# Building a Better Minibinder for a DUF5376 Family Protein

The target is a DUF5376 family protein from Eikenella.

Target sequence: MKLIYAYWFNPGYNQHEPICLSYEANERNLPSEPDHTTDFEEERILAALLGNSDSLYSAPFAKDKLNNPSVKRQLISTEGWDAEIVGDEVQMRFAFASEDPEDEDYQPILFLPRKEVAYAMEKWLAFLQRDIDPNYSEIIDTKEAYR

Starting binder, a minibinder: NEARRYIRFLKIVLRRADRIDEDEFPFFKFRARRFVDYLRRYIKKYGGNSDDDDYEEVRRLLDEVEDVLEKLE

In silico complex, binder last:
């Protein structure tokens, strides 16, 4: 998965603040192997989880739990997104989606690799702790978690 | 298109609001309010002065959800 961490000007507060965005598909090369499903939905839901995470409570909490190998099951949900650590995965869904497959509002659970979520969250918390710089951005490739 | 995804999500919230029991109102209002607050910050990132019809629909739906939430007791 690829993400962009940057700053944007919030006119409501008259200042720049951090943002997390999913990376656009035109920057993604064709996969070298067909076993990777980098779904735009997975990138978008991860960006939403990070964007709902703050530097005081939710990002530090999630980072600590994701990086603790003794933690096998832990809720790390945000307001709009149900998220749970389950073994080597983070299981995510829109909080208001239906669990009934026959409902028009049904959304399946998305399964994200825990190591990739942990890498992205660690980098996000570090980004939130920087001094604001409107000219600075980072491209985060979560595949770096396996190096 | 991110705006169309949020249009779909907001319509899901509105359909849920029509179907929930009074016992669920406090929890539903809490989560829905926080989701609305998140989306208002998000759409500011993409279009303070955007002419995009999809982002105008997101703004309209956000207002509608807030109105519905105020009517839940």
């Amino acid at each position: 998965m690829k993400l962009i961490y940057a700053y944007w000007f919030n006119p409501g507060y008259n200042q720049h603040e951090p943002i997390c965005l999913s990376y656009e598909a035109n920057e993604r090369n064709l996969p070298s192997e067909p076993d990777h499903t980098t779904d735009f939905e997975e990138e978008r839901i991860l960006a939403a989880l990070l964007g709902n995470s703050d530097s005081l409570y939710s990002a530090p909490f999630a980072k600590d739990k994701l990086n603790n190998p003794s933690v096998k099951r832990q809720l790390i949900s945000t307001e709009g997104w149900d998220a749970e650590i389950v073994g080597d995965e983070v299981q995510m869904r829109f909080a208001f989606a239906s669990e009934d497959p026959e409902d028009e509002d049904y959304q399946p659970i998305l399964f994200l690799p825990r190591k990739e979520v942990a890498y992205a969250m660690e980098k996000w918390l570090a980004f939130l702790q920087r001094d604001i710089d409107p000219n600075y951005s980072e491209i985060i490739d979560t595949k770096e978690a396996y190096r | 298109n991110e705006a169309r995804r949020y249009i779909r999500f907001l319509k899901i919230v509105l359909r849920r609001a029509d179907r929930i029991d009074e016992d669920e109102f406090p929890f539903f209002k809490f989560r829905a309010r926080r989701f609305v607050d998140y989306l208002r910050r998000y759409i500011k990132k993409y279009g303070g002065n955007s002419d995009d019809d999809d982002y105008e629909e997101v703004r309209r739906l956000l207002d509608e959800v807030e109105d519905v939430l105020e009517k839940l007791e």

Every structure and ranking described here was computed by a structure prediction model, and none has been tested in the laboratory.

## Step 1: Tyr42 to Phe

In helix 2 of the binder, Tyr42 was replaced by Phe, and predicted binding was about level with the starting design, which therefore stayed the best design so far. Tyr42 had made only slight contact with the target's Leu21. Phe42 settled more firmly against that leucine, but the binder's Tyr46 lost its own contact with it. One plausible reading is that the two changes offset each other: an aromatic ring remained beside Leu21 either way, and the hydroxyl of Tyr42 was not needed.

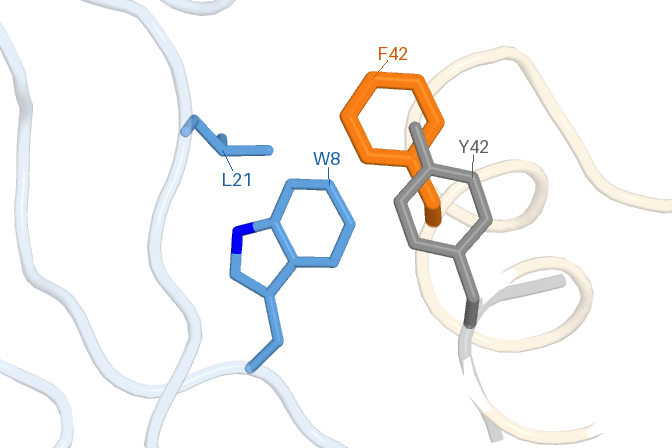
Close-up of Tyr42 to Phe, with the old side chain in gray, the new one in orange, and target residues Trp8 and Leu21 in blue. Each close-up shows one of several predicted models, with close polar atoms joined by dashes; the text follows the consensus of the predictions, so the two can differ.

## Step 2: Phe35 to Tyr

Phe35, also in helix 2, became Tyr, and the variant came out ahead in the prediction. It was carried forward as the best design so far. Phe35 had lain against the target's Gly80, Phe94 and Phe96, and Tyr35 lay against the same three residues. Elsewhere, the binder's Tyr46 lost its contact with the target's Leu21. The contacts therefore do not explain the gain. They show only that the added hydroxyl was accommodated while the aromatic ring kept its place among the target's phenylalanines.

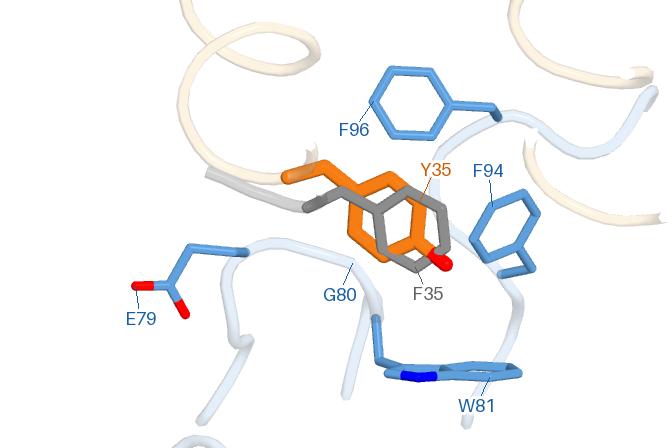
Close-up of Phe35 to Tyr, with target residues Glu79, Gly80, Trp81, Phe94 and Phe96.

## Step 3: Tyr38 to Thr

The next replacement, one helical turn further along helix 2, was Tyr38 to Thr. It made a poorer predicted binder, so the best design so far was unchanged. Tyr38 had rested on the target's Asn52, whereas Thr38 only grazed it. Other binder residues picked up contacts: Arg41 formed a salt bridge with the target's Asp54, Lys45 met Ile19, and Tyr46 met Leu21. These did not make up the difference. The likely reason is size, since threonine is much smaller than tyrosine and covers less of the target's surface.

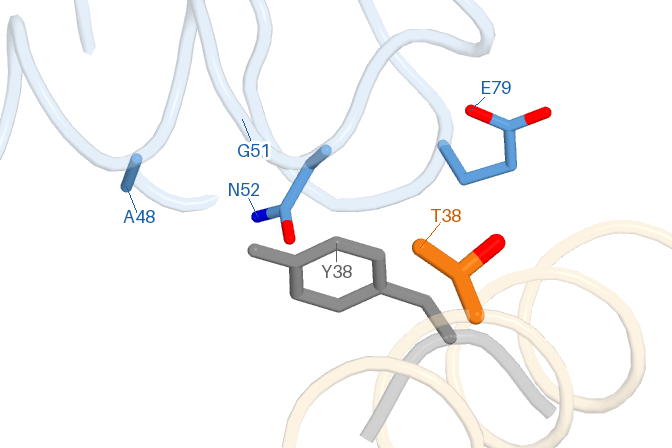
Close-up of Tyr38 to Thr, with target residues Ala48, Gly51, Asn52 and Glu79.

## Step 4: Phe9 to Leu and Arg16 to Lys

Two replacements were made together in helix 1, Phe9 to Leu and Arg16 to Lys. The pair brought a predicted gain in binding and became the best design so far. Phe9 had sat against the target's Trp81 and Phe94; Leu9 kept Phe94 and exchanged Trp81 for Phe40. Arg16 had touched Ala95, Phe96 and Ala97 only lightly, while Lys16 rested on Phe96, although near the target's positively charged Arg93. The binder's Tyr46 also gained a side-chain hydrogen bond to the backbone of Pro18. Leucine, still hydrophobic, probably suits this greasy patch, but the prediction cannot say which replacement mattered more.

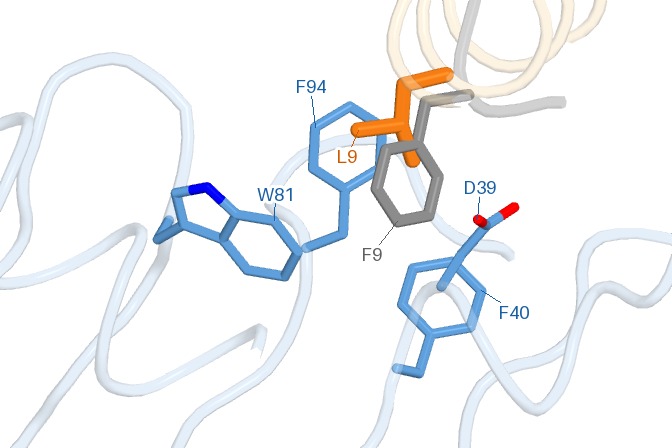
Close-up of Phe9 to Leu, with target residues Asp39, Phe40, Trp81 and Phe94.

## Step 5: Arg5 to Val

Near the start of helix 1, Arg5 was replaced by Val, with essentially no change in predicted binding. The best design so far stayed in place. Arg5 had been close to the target's Arg44, which is also positive, and Val5 had only faint contact with that residue. The binder moved somewhat in its modelled position. Ile12 reached Gln107, Tyr42 reached Leu21 and Lys45 reached Trp8, while Arg8 lost its salt bridge with Asp39, Leu9 left Phe40 and Tyr38 left Glu79. Relief from the repulsion between the two arginines may have been balanced by the contacts lost.

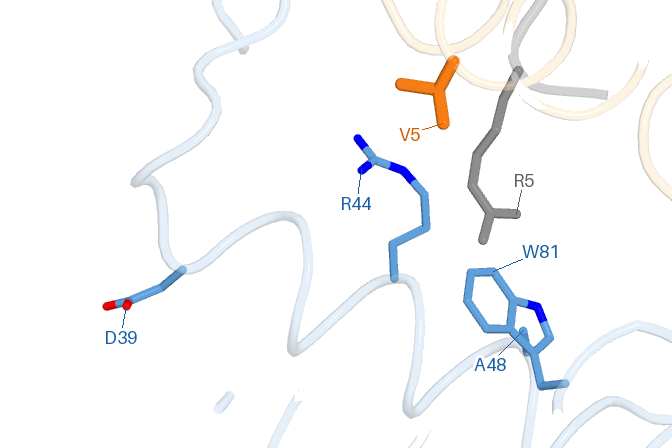
Close-up of Arg5 to Val, with target residues Asp39, Arg44, Ala48 and Trp81.

## Step 6: Lys44 to Gly

Lys44, towards the end of helix 2, became Gly, and this version is a better predicted binder. It became the best design so far. Lys44 had only brushed the target's Asn10, Pro11, Gly12 and Tyr13, and Gly44 lay just as lightly near Trp8. The rest of the interface rearranged. Arg5 formed a salt bridge with Glu41, Arg34 formed one with Asp54, and Tyr46 regained Leu21. In exchange, Arg8 lost its salt bridge with Asp39, Leu9 lost Phe40 and Tyr38 lost Asn52. Lysine had little contact to give up here, but this mixed exchange does not clearly account for the gain.

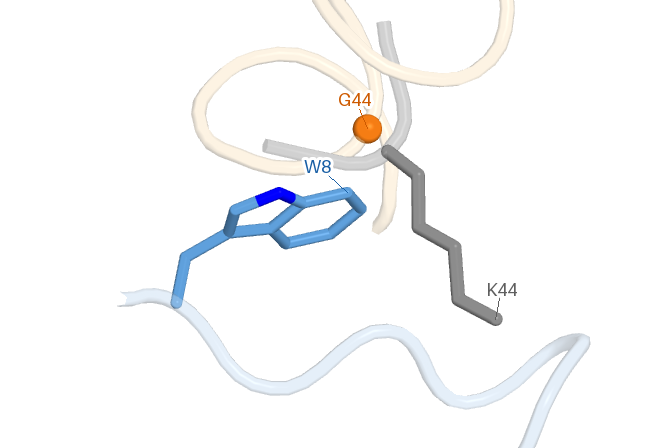
Close-up of Lys44 to Gly, with the old binder laid onto the new pose and target residue Trp8 drawn.

## Step 7: Glu2 to Lys and Arg5 to Asn

At the start of helix 1, Glu2 became Lys and Arg5 became Asn. Together they are predicted to weaken binding, and the best design so far was kept. Glu2 had formed a salt bridge with the target's Arg44, and Arg5 one with Glu41. Afterwards Lys2 had only slight contact with Asp35, and Asn5 lay against Thr37. The modelled binder also moved, with Tyr38 gaining Asn52 and Arg34 losing its salt bridge with Asp54. The loss of two well-matched charge pairs is a reasonable explanation, though the shares of the two replacements cannot be separated.

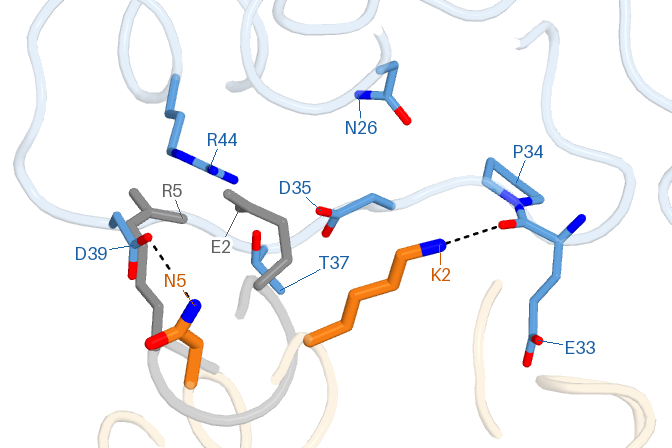
Close-up of Glu2 to Lys and Arg5 to Asn, with target residues Asn26, Glu33, Pro34, Asp35, Thr37, Asp39 and Arg44.

## Step 8: Arg19 to Lys

Arg19, near the end of helix 1, was exchanged for Lys. The two versions were predicted to bind about equally well, so the best design so far did not change. Arg19 had formed a salt bridge with the target's Asp103, and Lys19 formed the same one. The only other difference was that Tyr46 lost its contact with Leu21. Both side chains are positively charged, which probably explains why the exchange cost so little beside an acidic residue.

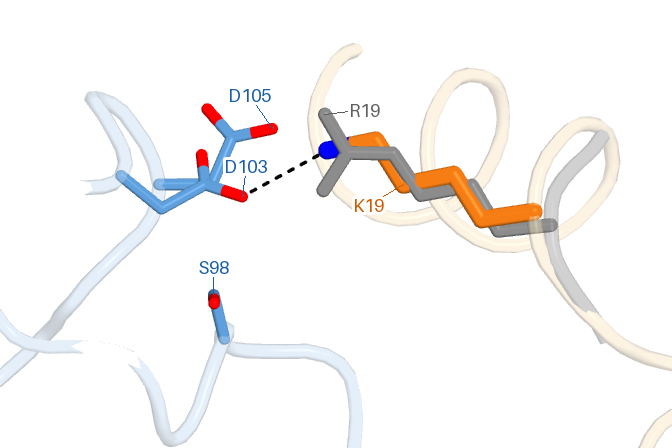
Close-up of Arg19 to Lys, with target residues Ser98, Asp103 and Asp105.

## Step 9: Phe28 to Gly

When Phe28, in helix 2, was replaced by Gly, the result was a large predicted loss of binding. The best design so far was retained. Phe28 had rested on the target's Phe96, while Gly28 scarcely reached it. Arg19 also lost its salt bridge with Asp103, and Arg34 its salt bridge with Asp54. New contacts from Tyr38 to Asn52 and from Lys45 to Ile19 did not compensate. Glycine has no side chain with which to cover Phe96, and that missing hydrophobic contact is the likeliest cause.

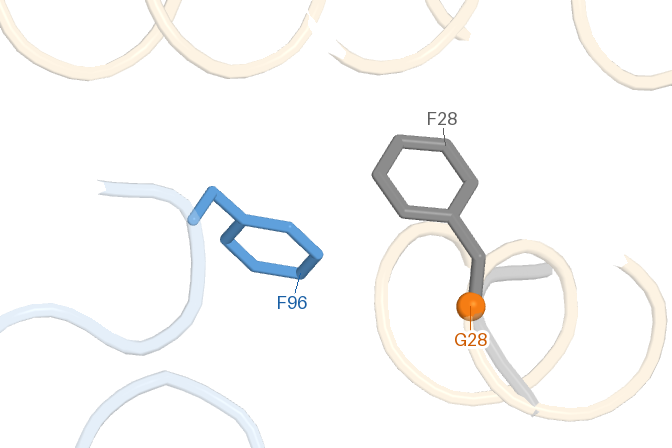
Close-up of Phe28 to Gly, with target residue Phe96.

## Step 10: Ile12 to Phe and Tyr46 to Pro

Here Ile12, midway along helix 1, became Phe, and Tyr46, at the far end of helix 2, became Pro. The double variant came out behind in the prediction, leaving the best design so far as it was. Ile12 had met the target's Phe94, Phe96 and Asp105; Phe12 met Phe40, Phe94, Ala97 and Asp105. Tyr46 had rested on Leu21 and Asn26, but Pro46 held no lasting contact. Arg5 exchanged its salt bridge with Glu41 for contact with Asp39, including a side-chain hydrogen bond to that residue's backbone, and Arg8 formed a salt bridge with Asp39. Val13 lost Phe94, and Arg34 lost its salt bridge with Asp54. The bulkier Phe12 may have disturbed its neighbors, but the loss of Tyr46 could matter just as much.

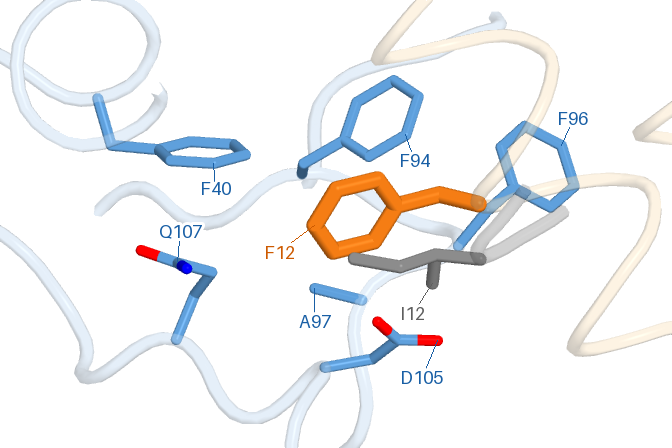
Close-up of Ile12 to Phe, with target residues Phe40, Phe94, Phe96, Ala97, Asp105 and Gln107.

## Step 11: Arg5 to Phe and Asn49 to Lys

Arg5 was replaced by Phe in helix 1, and Asn49 by Lys at the end of helix 2. The pair is predicted to strengthen binding, and it became the best design so far. Arg5 had paired with the target's Glu41 while lying against the like-charged Arg44. Phe5 gave up that salt bridge and instead covered Arg44, Ile45 and Trp81. Asn49 had made no lasting contact, whereas Lys49 lay against Trp8. Leu9 also gained Trp81, Arg19 gained a salt bridge with Asp105, and Tyr38 gained Asn52, against the loss of Arg34's salt bridge with Asp54 and Tyr46's contact with Leu21. An aromatic side chain probably suits the hydrophobic surface of Ile45 and Trp81, but the gain belongs to the pair.

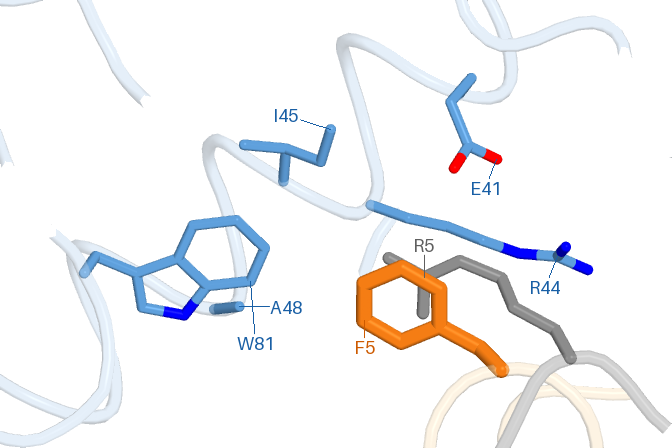
Close-up of Arg5 to Phe, with target residues Glu41, Arg44, Ile45, Ala48 and Trp81.

## Step 12: Phe25 to Asn and Glu73 to Pro

Phe25, at the start of helix 2, became Asn, and Glu73, the binder's final residue, became Pro. Predicted binding was practically unchanged, and the best design so far stayed. None of the four side chains, old or new, made lasting contact with the target. Both positions lie away from the interface, which fits the absence of any clear effect.

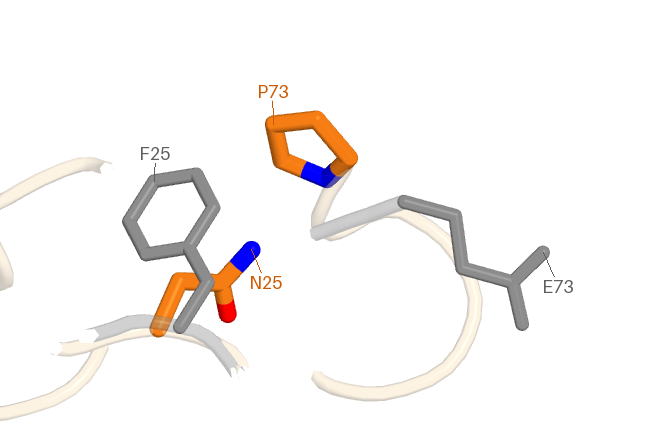
Close-up of Phe25 to Asn and Glu73 to Pro, with no target residue close enough to be drawn.

## Step 13: Arg31 to Glu

Arg31, in the middle of the helix 2 interface, was replaced by Glu, and the variant is a far poorer predicted binder. The best design so far was kept. The side chain of Arg31 had hydrogen-bonded to the backbone of the target's Thr78 and Glu79, formed a salt bridge with Asp82, and covered Ala95 and Phe96. Glu31 hydrogen-bonded to Asn52 and touched Gly80 and Phe96, but sat near the negative Glu79. The modelled binder moved: Arg19 lost its salt bridges with Asp103 and Asp105, and Ala32 lost Phe96. At the other end, Asn1 gained a side-chain hydrogen bond to the backbone of Asn29, and Glu2 met Leu21 and Ser22. Reversing the charge beside acidic residues is the probable cause.

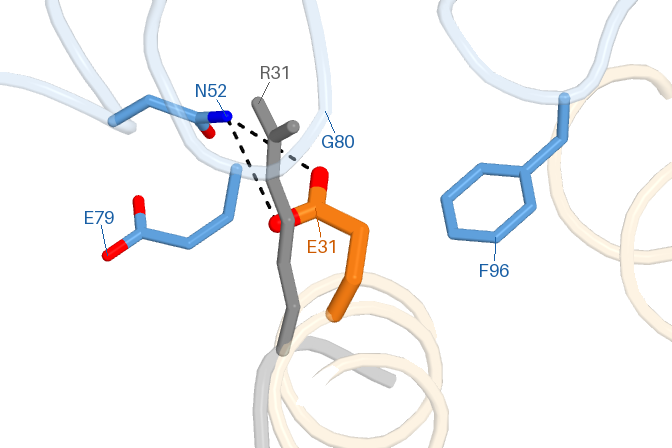
Close-up of Arg31 to Glu, with the old binder laid onto the new pose and target residues Asn52, Glu79, Gly80 and Phe96.

## Step 14: Leu9 to Tyr and Arg31 to Gln

Leu9 became Tyr and Arg31 became Gln in the same variant, which fell far behind in the prediction. The best design so far remained. Leu9 had rested on the target's Trp81 and Phe94, and Arg31 had made the bonds described in Step 13. The model could not place this variant on the target with any certainty, so its new contacts cannot be read. Glutamine carries no charge and cannot form a salt bridge with Asp82, which may be part of the reason, but Tyr9 could also have contributed.

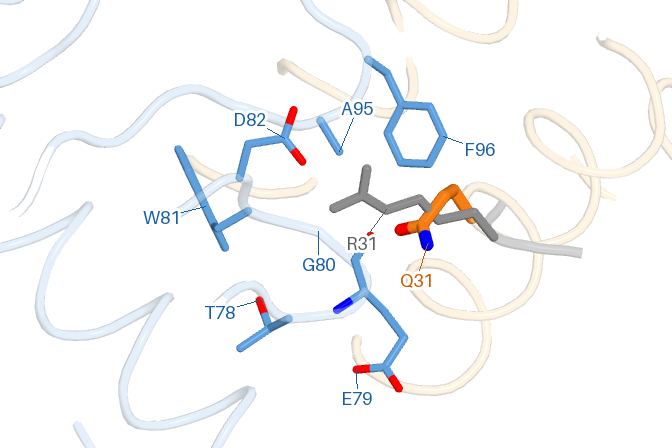
Close-up of Arg31 to Gln, with the variant laid onto the earlier design's pose and target residues Thr78, Glu79, Gly80, Trp81, Asp82, Ala95 and Phe96.

## Step 15: Phe28 to Leu

Phe28 was changed again, this time to Leu, and binding was predicted to be much weaker. The best design so far was unaltered. Where Phe28 had covered the target's Phe96, Leu28 made only marginal contact. Arg19 lost its salt bridge with Asp105, Arg31 lost Ala95, and the backbone of Arg41 lost a hydrogen bond to Asn10. Phe5 gained Ala48, and Arg8 gained Phe40 and a side-chain hydrogen bond to the backbone of His36. Leucine is hydrophobic but smaller than phenylalanine and not aromatic, so greasiness alone seems not to be enough here.

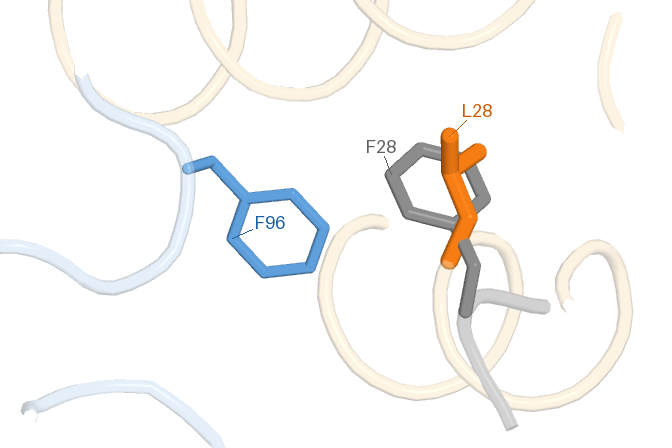
Close-up of Phe28 to Leu, with the old binder laid onto the new pose and target residue Phe96.

## Step 16: Phe28 to Trp and Ala32 to Gly

Phe28 became Trp while Ala32, one turn later in helix 2, became Gly. The prediction put this variant roughly level with the best design so far, which was kept. Trp28 covered the target's Phe96, as Phe28 had, and also reached Ala95. Gly32 nearly lost the contact that Ala32 had made with Phe96, and Arg31 no longer lay against Ala95 or Phe96. A large aromatic side chain at position 28 seems to preserve what this site needs, though any separate cost or benefit of Gly32 is hidden by the pairing.

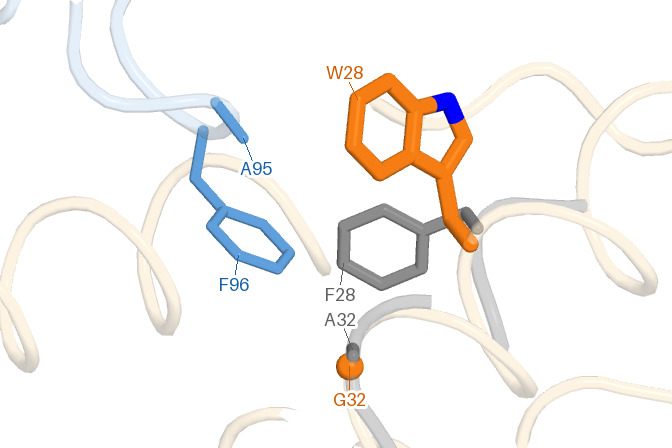
Close-up of Phe28 to Trp and Ala32 to Gly, with target residues Ala95 and Phe96.

## Step 17: Arg8 to Trp and Tyr35 to Glu

Arg8, in helix 1, became Trp, and Tyr35, in helix 2, became Glu. Together they caused a large predicted loss, and the best design so far stood. Arg8 had formed a salt bridge with the target's Glu41, while the binder's new Trp8 had only slight contact with Gln107. Tyr35 had covered Glu79, Gly80, Phe94 and Phe96. Glu35 kept Gly80 and Phe96 and made a side-chain hydrogen bond to the backbone of Gly80, but lost the other two. Arg41 lost its backbone hydrogen bond to Asn10 and its contact with Tyr13, and Lys45 lost Asn10. A lost charge pair and a charged group placed among phenylalanines could both have contributed.

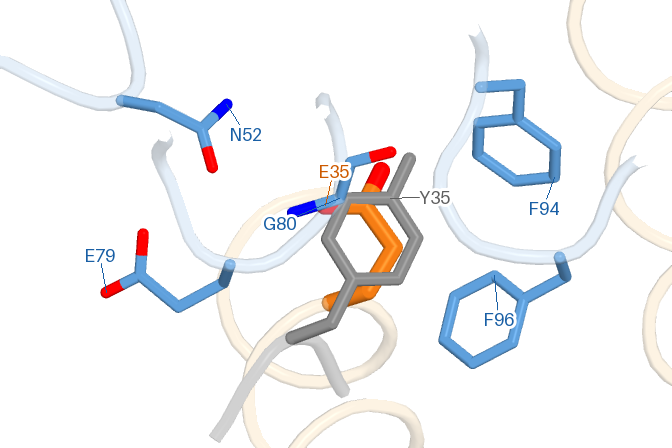
Close-up of Tyr35 to Glu, with target residues Asn52, Glu79, Gly80, Phe94 and Phe96.

## The final design

The overall best is the design reached in Step 11. It differs from the start by Arg5 to Phe, Phe9 to Leu, Arg16 to Lys, Phe35 to Tyr, Lys44 to Gly and Asn49 to Lys, and it is predicted to bind far better than the starting design.

Final binder: NEARFYIRLLKIVLRKADRIDEDEFPFFKFRARRYVDYLRRYIGKYGGKSDDDDYEEVRRLLDEVEDVLEKLE

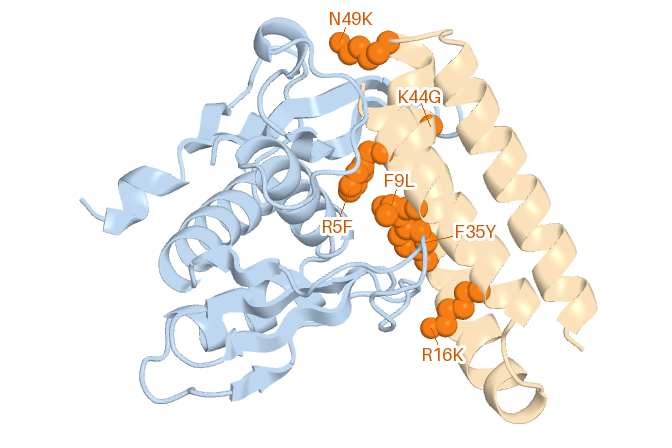
The whole final complex, with the target in pale blue, the binder in pale orange, and the side chains that differ from the start as orange spheres.

## What this target wants from a binder

The predictions favor a hydrophobic center flanked by positive charge. Position 28 gives the clearest lesson: it needs a large aromatic side chain against the target's Phe96. Gly and Leu were both far poorer there, while Trp held level even alongside Ala32 to Gly. At position 35, Tyr was preferred to Phe, and Glu is best avoided, though it was tried only together with the loss of Arg8. Position 9 appears to favor Leu near Trp81 and Phe94, but each of its replacements came with another.

Position 31 calls for Arg, which meets Asp82 and the backbone of Thr78 and Glu79. Glu was far poorer there, and Gln failed in company with Tyr9. At position 19, near Asp103 and Asp105, positive charge seems to be what counts, since Lys served about as well as Arg. Position 38 favors the broad side chain of Tyr over Thr beside Asn52.

Position 5 is more forgiving. Val matched Arg, and Phe arrived in a stronger pair with Lys49, but Asn belonged to a weaker pair with Lys2. Keeping Ile12 and Tyr46 is the cautious choice, because changing both together was unfavorable. Gly is favored at position 44 for reasons the contacts do not show, and positions 25 and 73, away from the interface, offer little to gain. Above all, the predictions advise against placing negative charge near Glu79 and against shrinking the side chain that covers Phe96.